The starting design is an 86-residue minibinder that sits along an exposed strand of PqiC, a membrane integrity-associated transporter subunit from Rhodocyclales.

Target: MLHRTHLLLATALLTSACASSPPSQFYLLETAPATATFSAASTTAPRLGIGAIVLPDYLNRPQIVLRDHGGRLLLRERERWAEPLEDGVRRTLGENLGQLLGAGQVVQLPAPPGITADRRLHLEIIRFDASTANEVWLHARWNIQTGATASSLHEQRIRIDTNNTDTGATIHAMNAALYELSQQIAASLDSGHYHSVTK

Starting binder: MVESLRAQLRALIPNIEDPEERREAEERAREALRKAREIEAEGRYGEELELELPRDEEYDVKITRRLDEDEDGKVINRPSSEFKRR

Modelled complex:
Amino acid sequence: MLHRTHLLLATALLTSACASSPPSQFYLLETAPATATFSAASTTAPRLGIGAIVLPDYLNRPQIVLRDHGGRLLLRERERWAEPLEDGVRRTLGENLGQLLGAGQVVQLPAPPGITADRRLHLEIIRFDASTANEVWLHARWNIQTGATASSLHEQRIRIDTNNTDTGATIHAMNAALYELSQQIAASLDSGHYHSVTK
Amino acid sequence: MVESLRAQLRALIPNIEDPEERREAEERAREALRKAREIEAEGRYGEELELELPRDEEYDVKITRRLDEDEDGKVINRPSSEFKRR
Repeated sequence: MLHRTHLLLATALLTSACASSPPSQFYLLETAPATATFSAASTTAPRLGIGAIVLPDYLNRPQIVLRDHGGRLLLRERERWAEPLEDGVRRTLGENLGQLLGAGQVVQLPAPPGITADRRLHLEIIRFDASTANEVWLHARWNIQTGATASSLHEQRIRIDTNNTDTGATIHAMNAALYELSQQIAASLDSGHYHSVTK
Repeated sequence: MVESLRAQLRALIPNIEDPEERREAEERAREALRKAREIEAEGRYGEELELELPRDEEYDVKITRRLDEDEDGKVINRPSSEFKRR
């Protein structure tokens, strides 16, 4: 009788300890707040299509990554993306570009029936993370395909100071970095250097 | 290098809210583009071009360009942008 009573108390104590873990928090990337004005978009301009975004393997995980100044990656187990990061980047980039280029000028690929996109963005993310040095880095390469012609390869490295390593500040800076990249992608559409064999 | 710099400046400068800062940024941009054209035309590999502009009330941006050449003789450009607190 006493031994079985002690075993039941020990079992209850063990189960209570397991239930004390803090809950995970989930985060999304977001578009930057819209500026008050879009430029009037030409309805005759070719629509831009956004396909899959190439992401490095270390980012293909649910945890929000933080670099230590020793090059070590810190995986914050309780700080997670609410959706795959690739999807968040594609969605946020598409919304940013829609604000910059005009309503109806950007579509996610594969496009809905009856919608065409004559320009296609090919985007590779090389680095996209925060560090314990209170900064976010975004390193990306892209080109624009128009029909059979592709632009030259564009590249950009963007650093945003964050003031601290708080996850909210990190996400805000990541959103800012994506917006800066979106601006540069949009600007490259007007003066793109296409890779062509005509000469 | 020149086209990449011009595209970035075209995206950044109109969004500078303060008219005096925007005018100063336009002047700095003209000088930076002139220098970039000289570097490209003369093939001055390894030379860095740096340009600092106001971005908003909290940040300045430092834009860097460098004309490099790979082993095959192909021209490469190394753009970067650093947003620093004022």

None of these binders has been made or tested, so all structures and binding effects are predictions.

The binder's third strand pairs with the target's, with Ser81 and Phe83 forming backbone hydrogen bonds to target Arg157, Arg159 and Asp161. Binder Glu82 and Arg55 make salt bridges to target Arg159 and Glu180, respectively, and the binder's first helix rests against target Gln183, Gln184 and Ala187. Each variant is built from, and compared with, the best design so far, called the incumbent.

## Asn77 to Leu

For the Asn77 to Leu variant, predicted affinity relative to the incumbent falls. Asn77, on the binder's third strand, only grazes target Glu155. The variant yields no reliable pose, and so faint an original contact does not explain the loss.

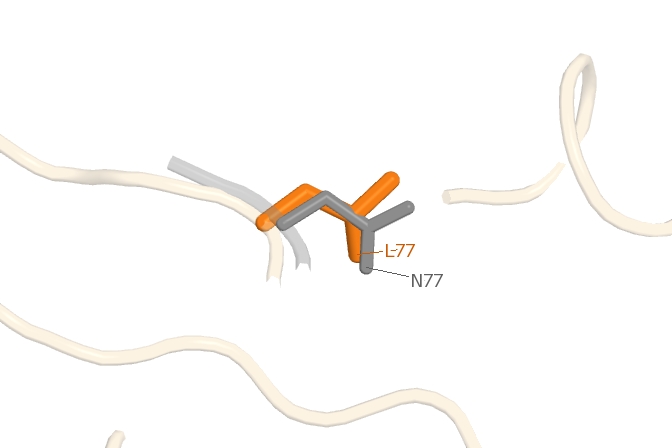
Asn77 to Leu, overlaid on the earlier pose, with the old side chain gray and the new one orange; target residues, blue in these close-ups, are too distant to appear. In every panel, a dashed line is a polar contact in that particular model; the text counts only contacts that most of the models share.

## Asn15 to His and Glu82 to Met

Changing Asn15 to His and Glu82 to Met appears to impair predicted binding, and the complex cannot be modelled with confidence. Asn15, in the first helix, merely brushes target Gln183, whereas Glu82 lies against target Arg159 and pairs with its charge. Methionine cannot form that salt bridge, a plausible cause, although the edits are not separated.

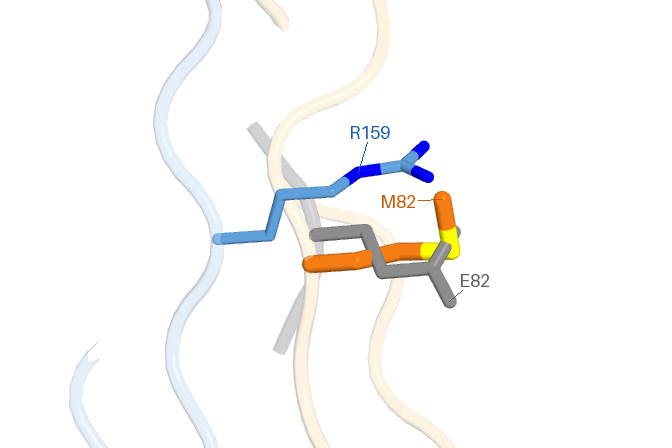
Glu82 to Met, overlaid on the earlier pose, beside target Arg159.

## Ser80 to Phe

Consider Ser80 to Phe, which greatly improves predicted binding. The small serine on the third strand hardly reaches target Gln156 and Arg157, but phenylalanine lies against target Trp137, Arg157 and Arg159. An indole ring and long arginine side chains make a good bed for an aromatic group. That packing seems to outweigh the lost hydrogen bonds from binder Gln8 and Tyr59 and the lost contact from Ala11. This variant becomes the incumbent.

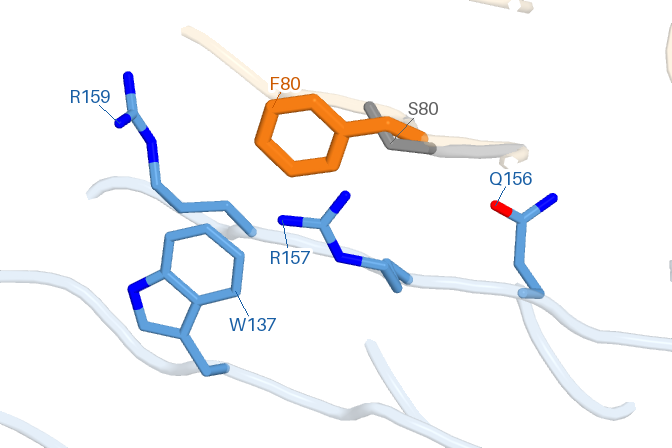
Ser80 to Phe with target Trp137, Gln156, Arg157 and Arg159.

## Ser4 to His and Ser81 to Asn

The variant with Ser4 to His and Ser81 to Asn should, by prediction, bind far less tightly than the incumbent. No dependable pose emerges. Ser4, in the first helix, has no stable target contact, while Ser81 pairs through its backbone with target Arg157 and Arg159. Asparagine is generally a poor strand former and may disturb that pairing, but the histidine could also be responsible.

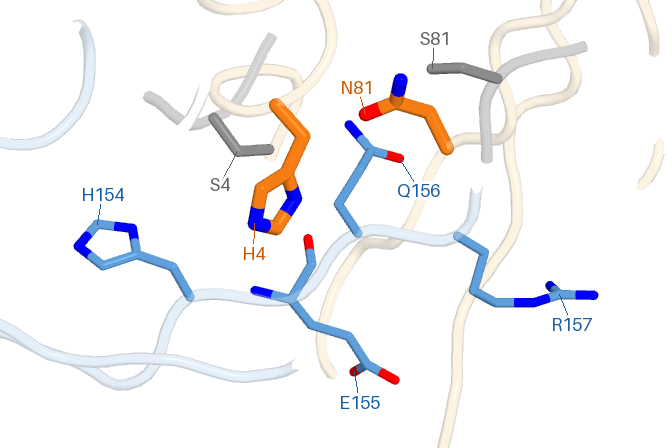
Ser81 to Asn and Ser4 to His, overlaid on the earlier pose, with target His154, Glu155, Gln156 and Arg157.

## Phe80 to Trp

For the Phe80 to Trp variant, computed affinity falls sharply. Phenylalanine fits against target Trp137, Arg157 and Arg159, but with tryptophan the binder has no trustworthy placement. The larger ring system probably exceeds the room available.

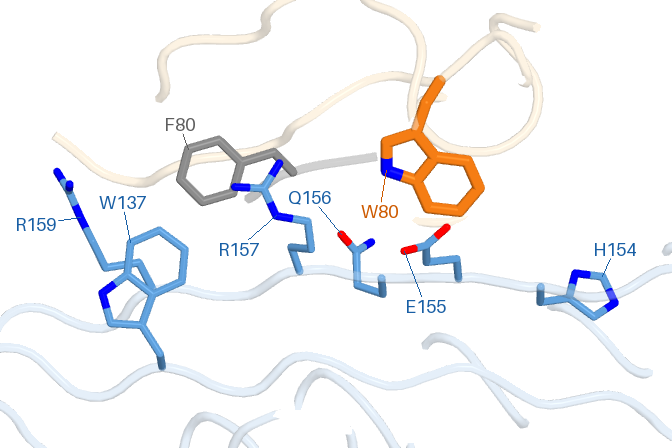
Phe80 to Trp, overlaid on the earlier pose, with target Trp137, His154 through Arg157, and Arg159.

## Arg55 to Leu and Pro79 to Ile

Changing Arg55 to Leu and Pro79 to Ile appears to improve modelled binding greatly. On the first strand, leucine gives up the arginine's salt bridge to target Glu180 and hydrogen bond to Gln183. On the third, isoleucine keeps the proline's backbone bond to target Arg157, adds one to Glu155, and nestles against Gln156 and Gln184.

Proline lacks an amide hydrogen, so replacing it plausibly lets the strand pairing extend, though neither edit is tried alone. The binder also shifts: Ser4 and Tyr59 gain hydrogen bonds to target Gln184 and Asp161, respectively, while Phe80 leaves target Arg159 and Glu58 loses a bond to target His172. Both edits enter the incumbent.

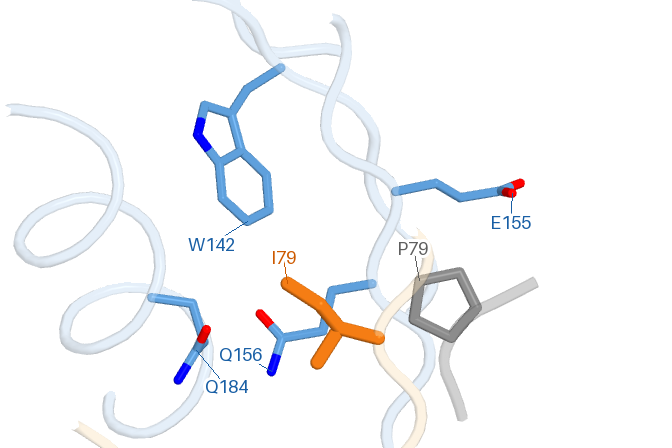
Pro79 to Ile with target Trp142, Glu155, Gln156 and Gln184.

## Glu40 to Gly

Consider Glu40 to Gly, which makes predicted binding much worse. Neither residue holds a contact with the target from this site in the second helix. Yet the pose moves, and binder Glu82 and Arg85 lose their packing against target Arg159 and Asn163. Glycine tends to destabilize helices, so the effect may travel through the binder's fold.

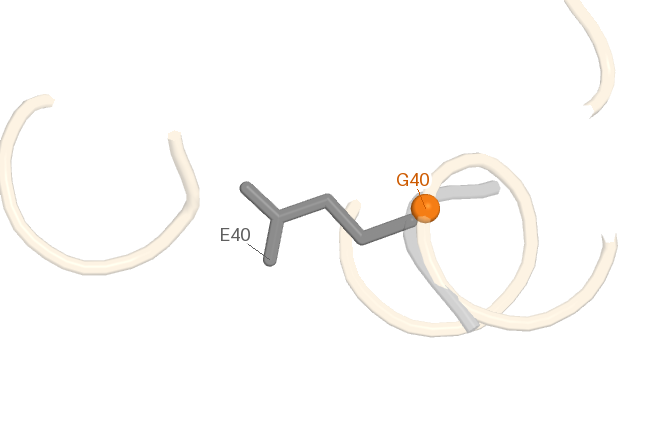
Glu40 to Gly, with the old binder overlaid on the new pose and no target residue near enough to draw.

## Glu82 to Trp

The Glu82 to Trp variant is expected to bind far less tightly than the incumbent, and it has no credible pose. A bulky neutral ring replaces the carboxylate that pairs with target Arg159. This isolated edit suggests that the site needs the charge, the slimmer shape, or both.

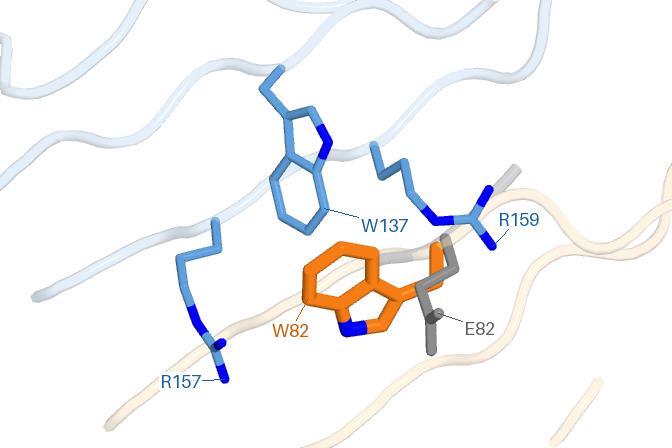
Glu82 to Trp, overlaid on the earlier pose, with target Trp137, Arg157 and Arg159.

## Glu40 to Ile and Glu82 to Asn

With Glu40 to Ile and Glu82 to Asn, predicted affinity drops steeply, and the binder's placement is uncertain. Asparagine is polar but cannot reproduce the salt bridge to target Arg159. Every replacement of Glu82 removes that charge and accompanies a loss, although here the β-branched isoleucine may also strain the second helix.

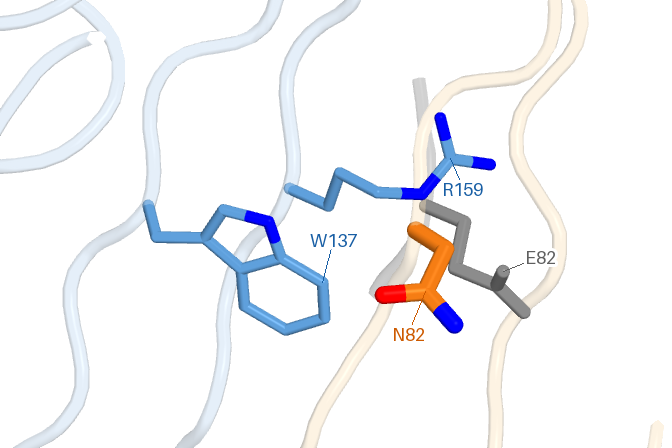
Glu82 to Asn, overlaid on the earlier pose, with target Trp137 and Arg159.

## Ile79 to Gln and Phe83 to Tyr

Changing Ile79 to Gln and Phe83 to Tyr appears to improve predicted binding. Both residues retain their strand pairing and packing. Gln79 adds a hydrogen bond to target Gln184, while Tyr83, still against target Ile158, Ile160 and Glu180, adds one to Glu180. Binder Ser81 now also bonds to Glu180, and Arg85 loses a backbone bond to target Asp161.

Each edit seems to offer a polar partner to the target's helix without sacrificing fit, but their shares of the gain are unknown. Both are carried forward.

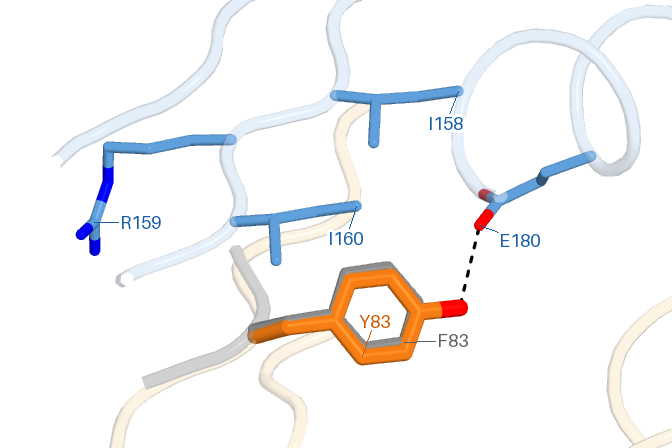
Phe83 to Tyr with target Ile158, Arg159, Ile160 and Glu180.

## Leu67 to His and Arg78 to Gly

Consider Leu67 to His with Arg78 to Gly, a pair that severely worsens computed binding. Position 67, on the second strand, has no lasting target contact before or after. Arg78 packs and forms a salt bridge with target Glu155, and glycine does neither. The pose shifts, breaking hydrogen bonds from binder Ser4 to target Gln184 and binder Asn77 to target Ser152. A flexible glycine may loosen the pairing strand, though His67 could also disturb the fold.

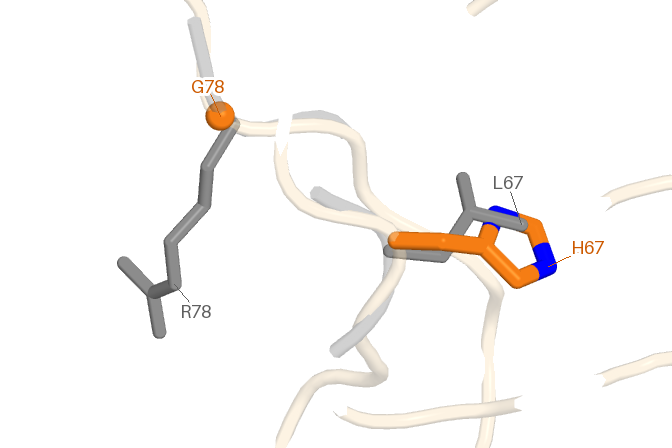
Arg78 to Gly and Leu67 to His, with the old binder overlaid on the new pose and no target residue within drawing range.

## Arg78 to Tyr and Phe80 to Met

The variant with Arg78 to Tyr and Phe80 to Met should bind about as well as the incumbent, according to the prediction. Tyrosine forfeits the salt bridge but lies against target Glu155 and Arg157, and methionine preserves the packing with target Trp137 and Arg157. Binder Val75 and Asn77 lose hydrogen bonds to target Leu153 and Ser152, and binder Asp68 nears the similarly charged Glu155. Packing may matter more than charge at position 78, unless the edits offset each other. The incumbent stays.

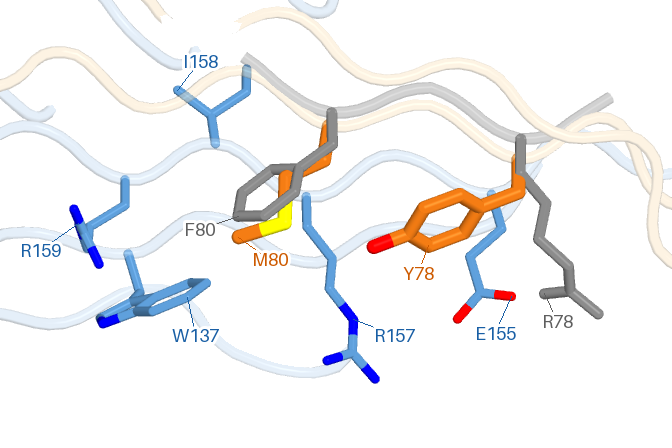
Phe80 to Met and Arg78 to Tyr with target Trp137, Glu155, Arg157, Ile158 and Arg159.

## Arg10 to Thr and Glu40 to Gln

With Arg10 to Thr and Glu40 to Gln, predicted affinity stays about level. Neither helical position engages the target steadily, though binder Lys84 comes near the positive charge of target Arg159. Glutamine suits helices, which fits the idea that position 40 serves the fold and need not be charged. Neither edit is kept.

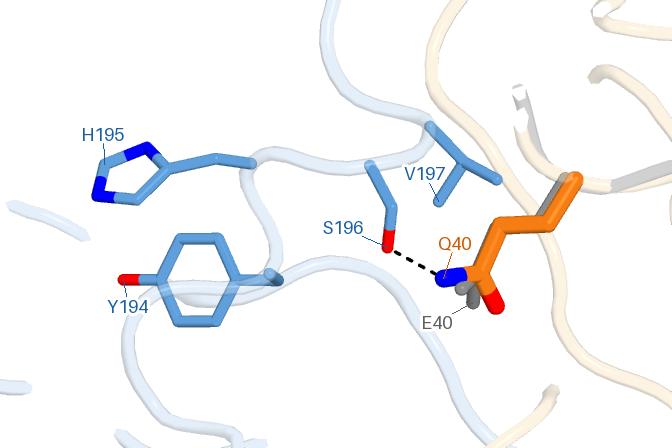
Glu40 to Gln with target Tyr194, His195, Ser196 and Val197.

## Asn77 to Leu in the current incumbent

Asn77 to Leu now appears to have little effect on modelled binding, and is not adopted. In this background, position 77 pairs with the backbone of target Leu153 and Glu155 and rests against His154. Leucine preserves those contacts and trades the hydrogen bond to target Ser152 for packing against Tyr194, which binder Met1, Leu67 and Val75 also reach. The longer strand pairing may explain why an edit that hurt the starting design is tolerated here.

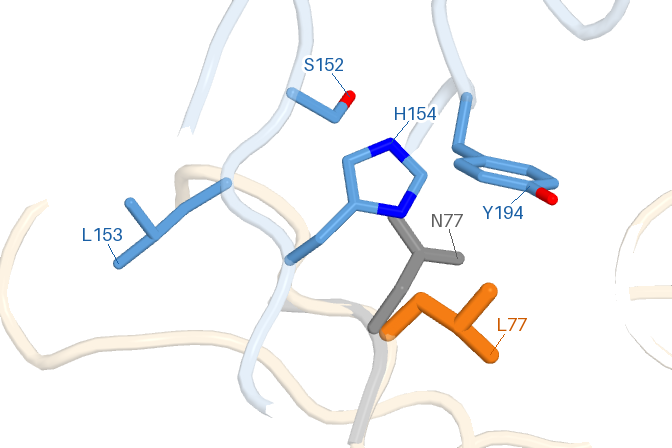
Asn77 to Leu with target Ser152, Leu153, His154 and Tyr194.

## Ala7 to Leu and Glu40 to Gln

Consider Ala7 to Leu with Glu40 to Gln, which leaves predicted binding essentially unchanged. Alanine in the first helix only skims target Gln184 and Ala187, whereas leucine settles against Gln183 and Ala187. Gln40 again makes no persistent contact, and binder Glu82 loses its packing against target Arg159. The added bulk brings no net gain, and the incumbent remains.

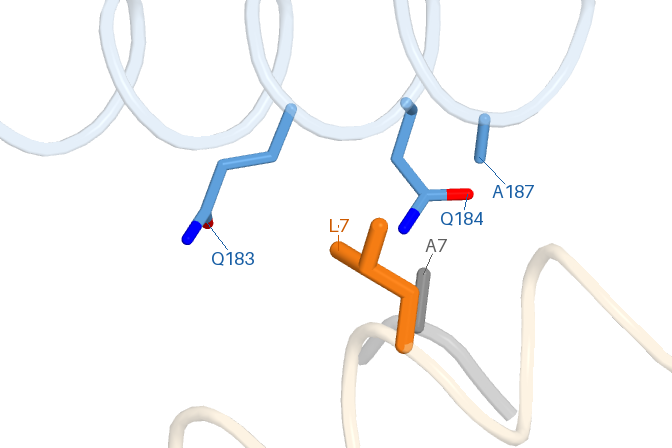
Ala7 to Leu with target Gln183, Gln184 and Ala187.

## Ala11 to Asn

The Ala11 to Asn variant is predicted to bind about as well as the incumbent. Asparagine turns a glancing contact between the first helix and target Gln183 into packing, but adds no hydrogen bond. That seems too little to matter, and the edit is dropped.

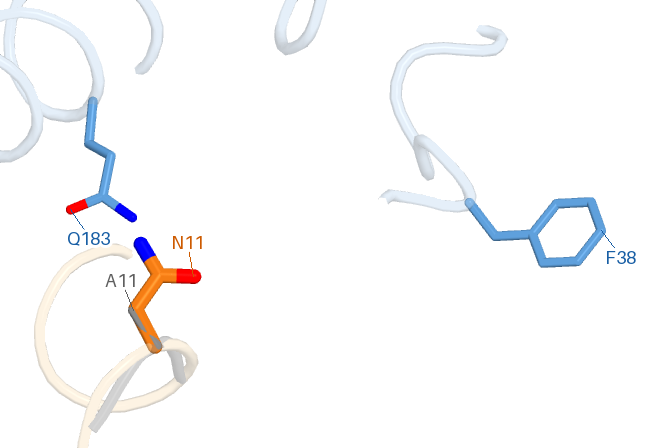
Ala11 to Asn with target Phe38 and Gln183.

## The resulting design

The best design differs from the start by Arg55 to Leu, Pro79 to Gln, Ser80 to Phe and Phe83 to Tyr. Its predicted binding is far better, and its interface is modelled with confidence.

Final binder: MVESLRAQLRALIPNIEDPEERREAEERAREALRKAREIEAEGRYGEELELELPLDEEYDVKITRRLDEDEDGKVINRQFSEYKRR

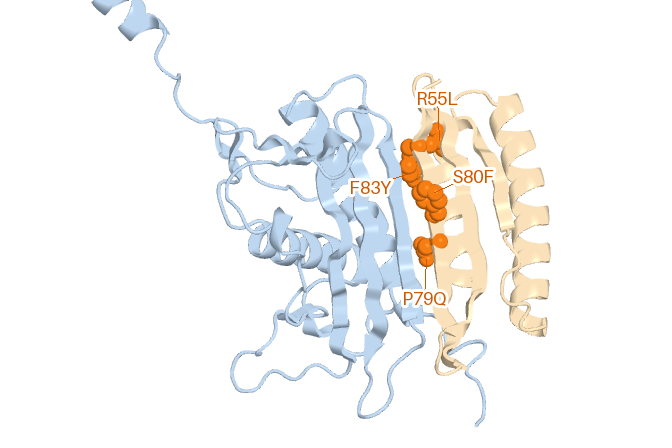
The final complex, with the target pale blue, the binder pale orange and side chains changed from the start as orange spheres.

The predictions favor a long binder strand, from Val75 to Tyr83, paired with target Leu153 through Asp161. On one face, they favor a substantial side chain at 78 (Arg, or Tyr alongside Met80), a hydrophobic residue at 80 against target Trp137 and Arg157, and glutamate at 82 opposite target Arg159. On the other face, they favor Gln79 reaching target Gln184, a small Ser81 near target Glu180, and Tyr83 covering target Ile158 and Ile160 while bonding to Glu180.

Extra bulk at binder positions 7 and 11 offers no predicted gain. The predictions argue against tryptophan at 80, losing Glu82, and glycine at 40. With less certainty, because those changes come in pairs, they also disfavor proline at 79, glycine at 78 and asparagine at 81.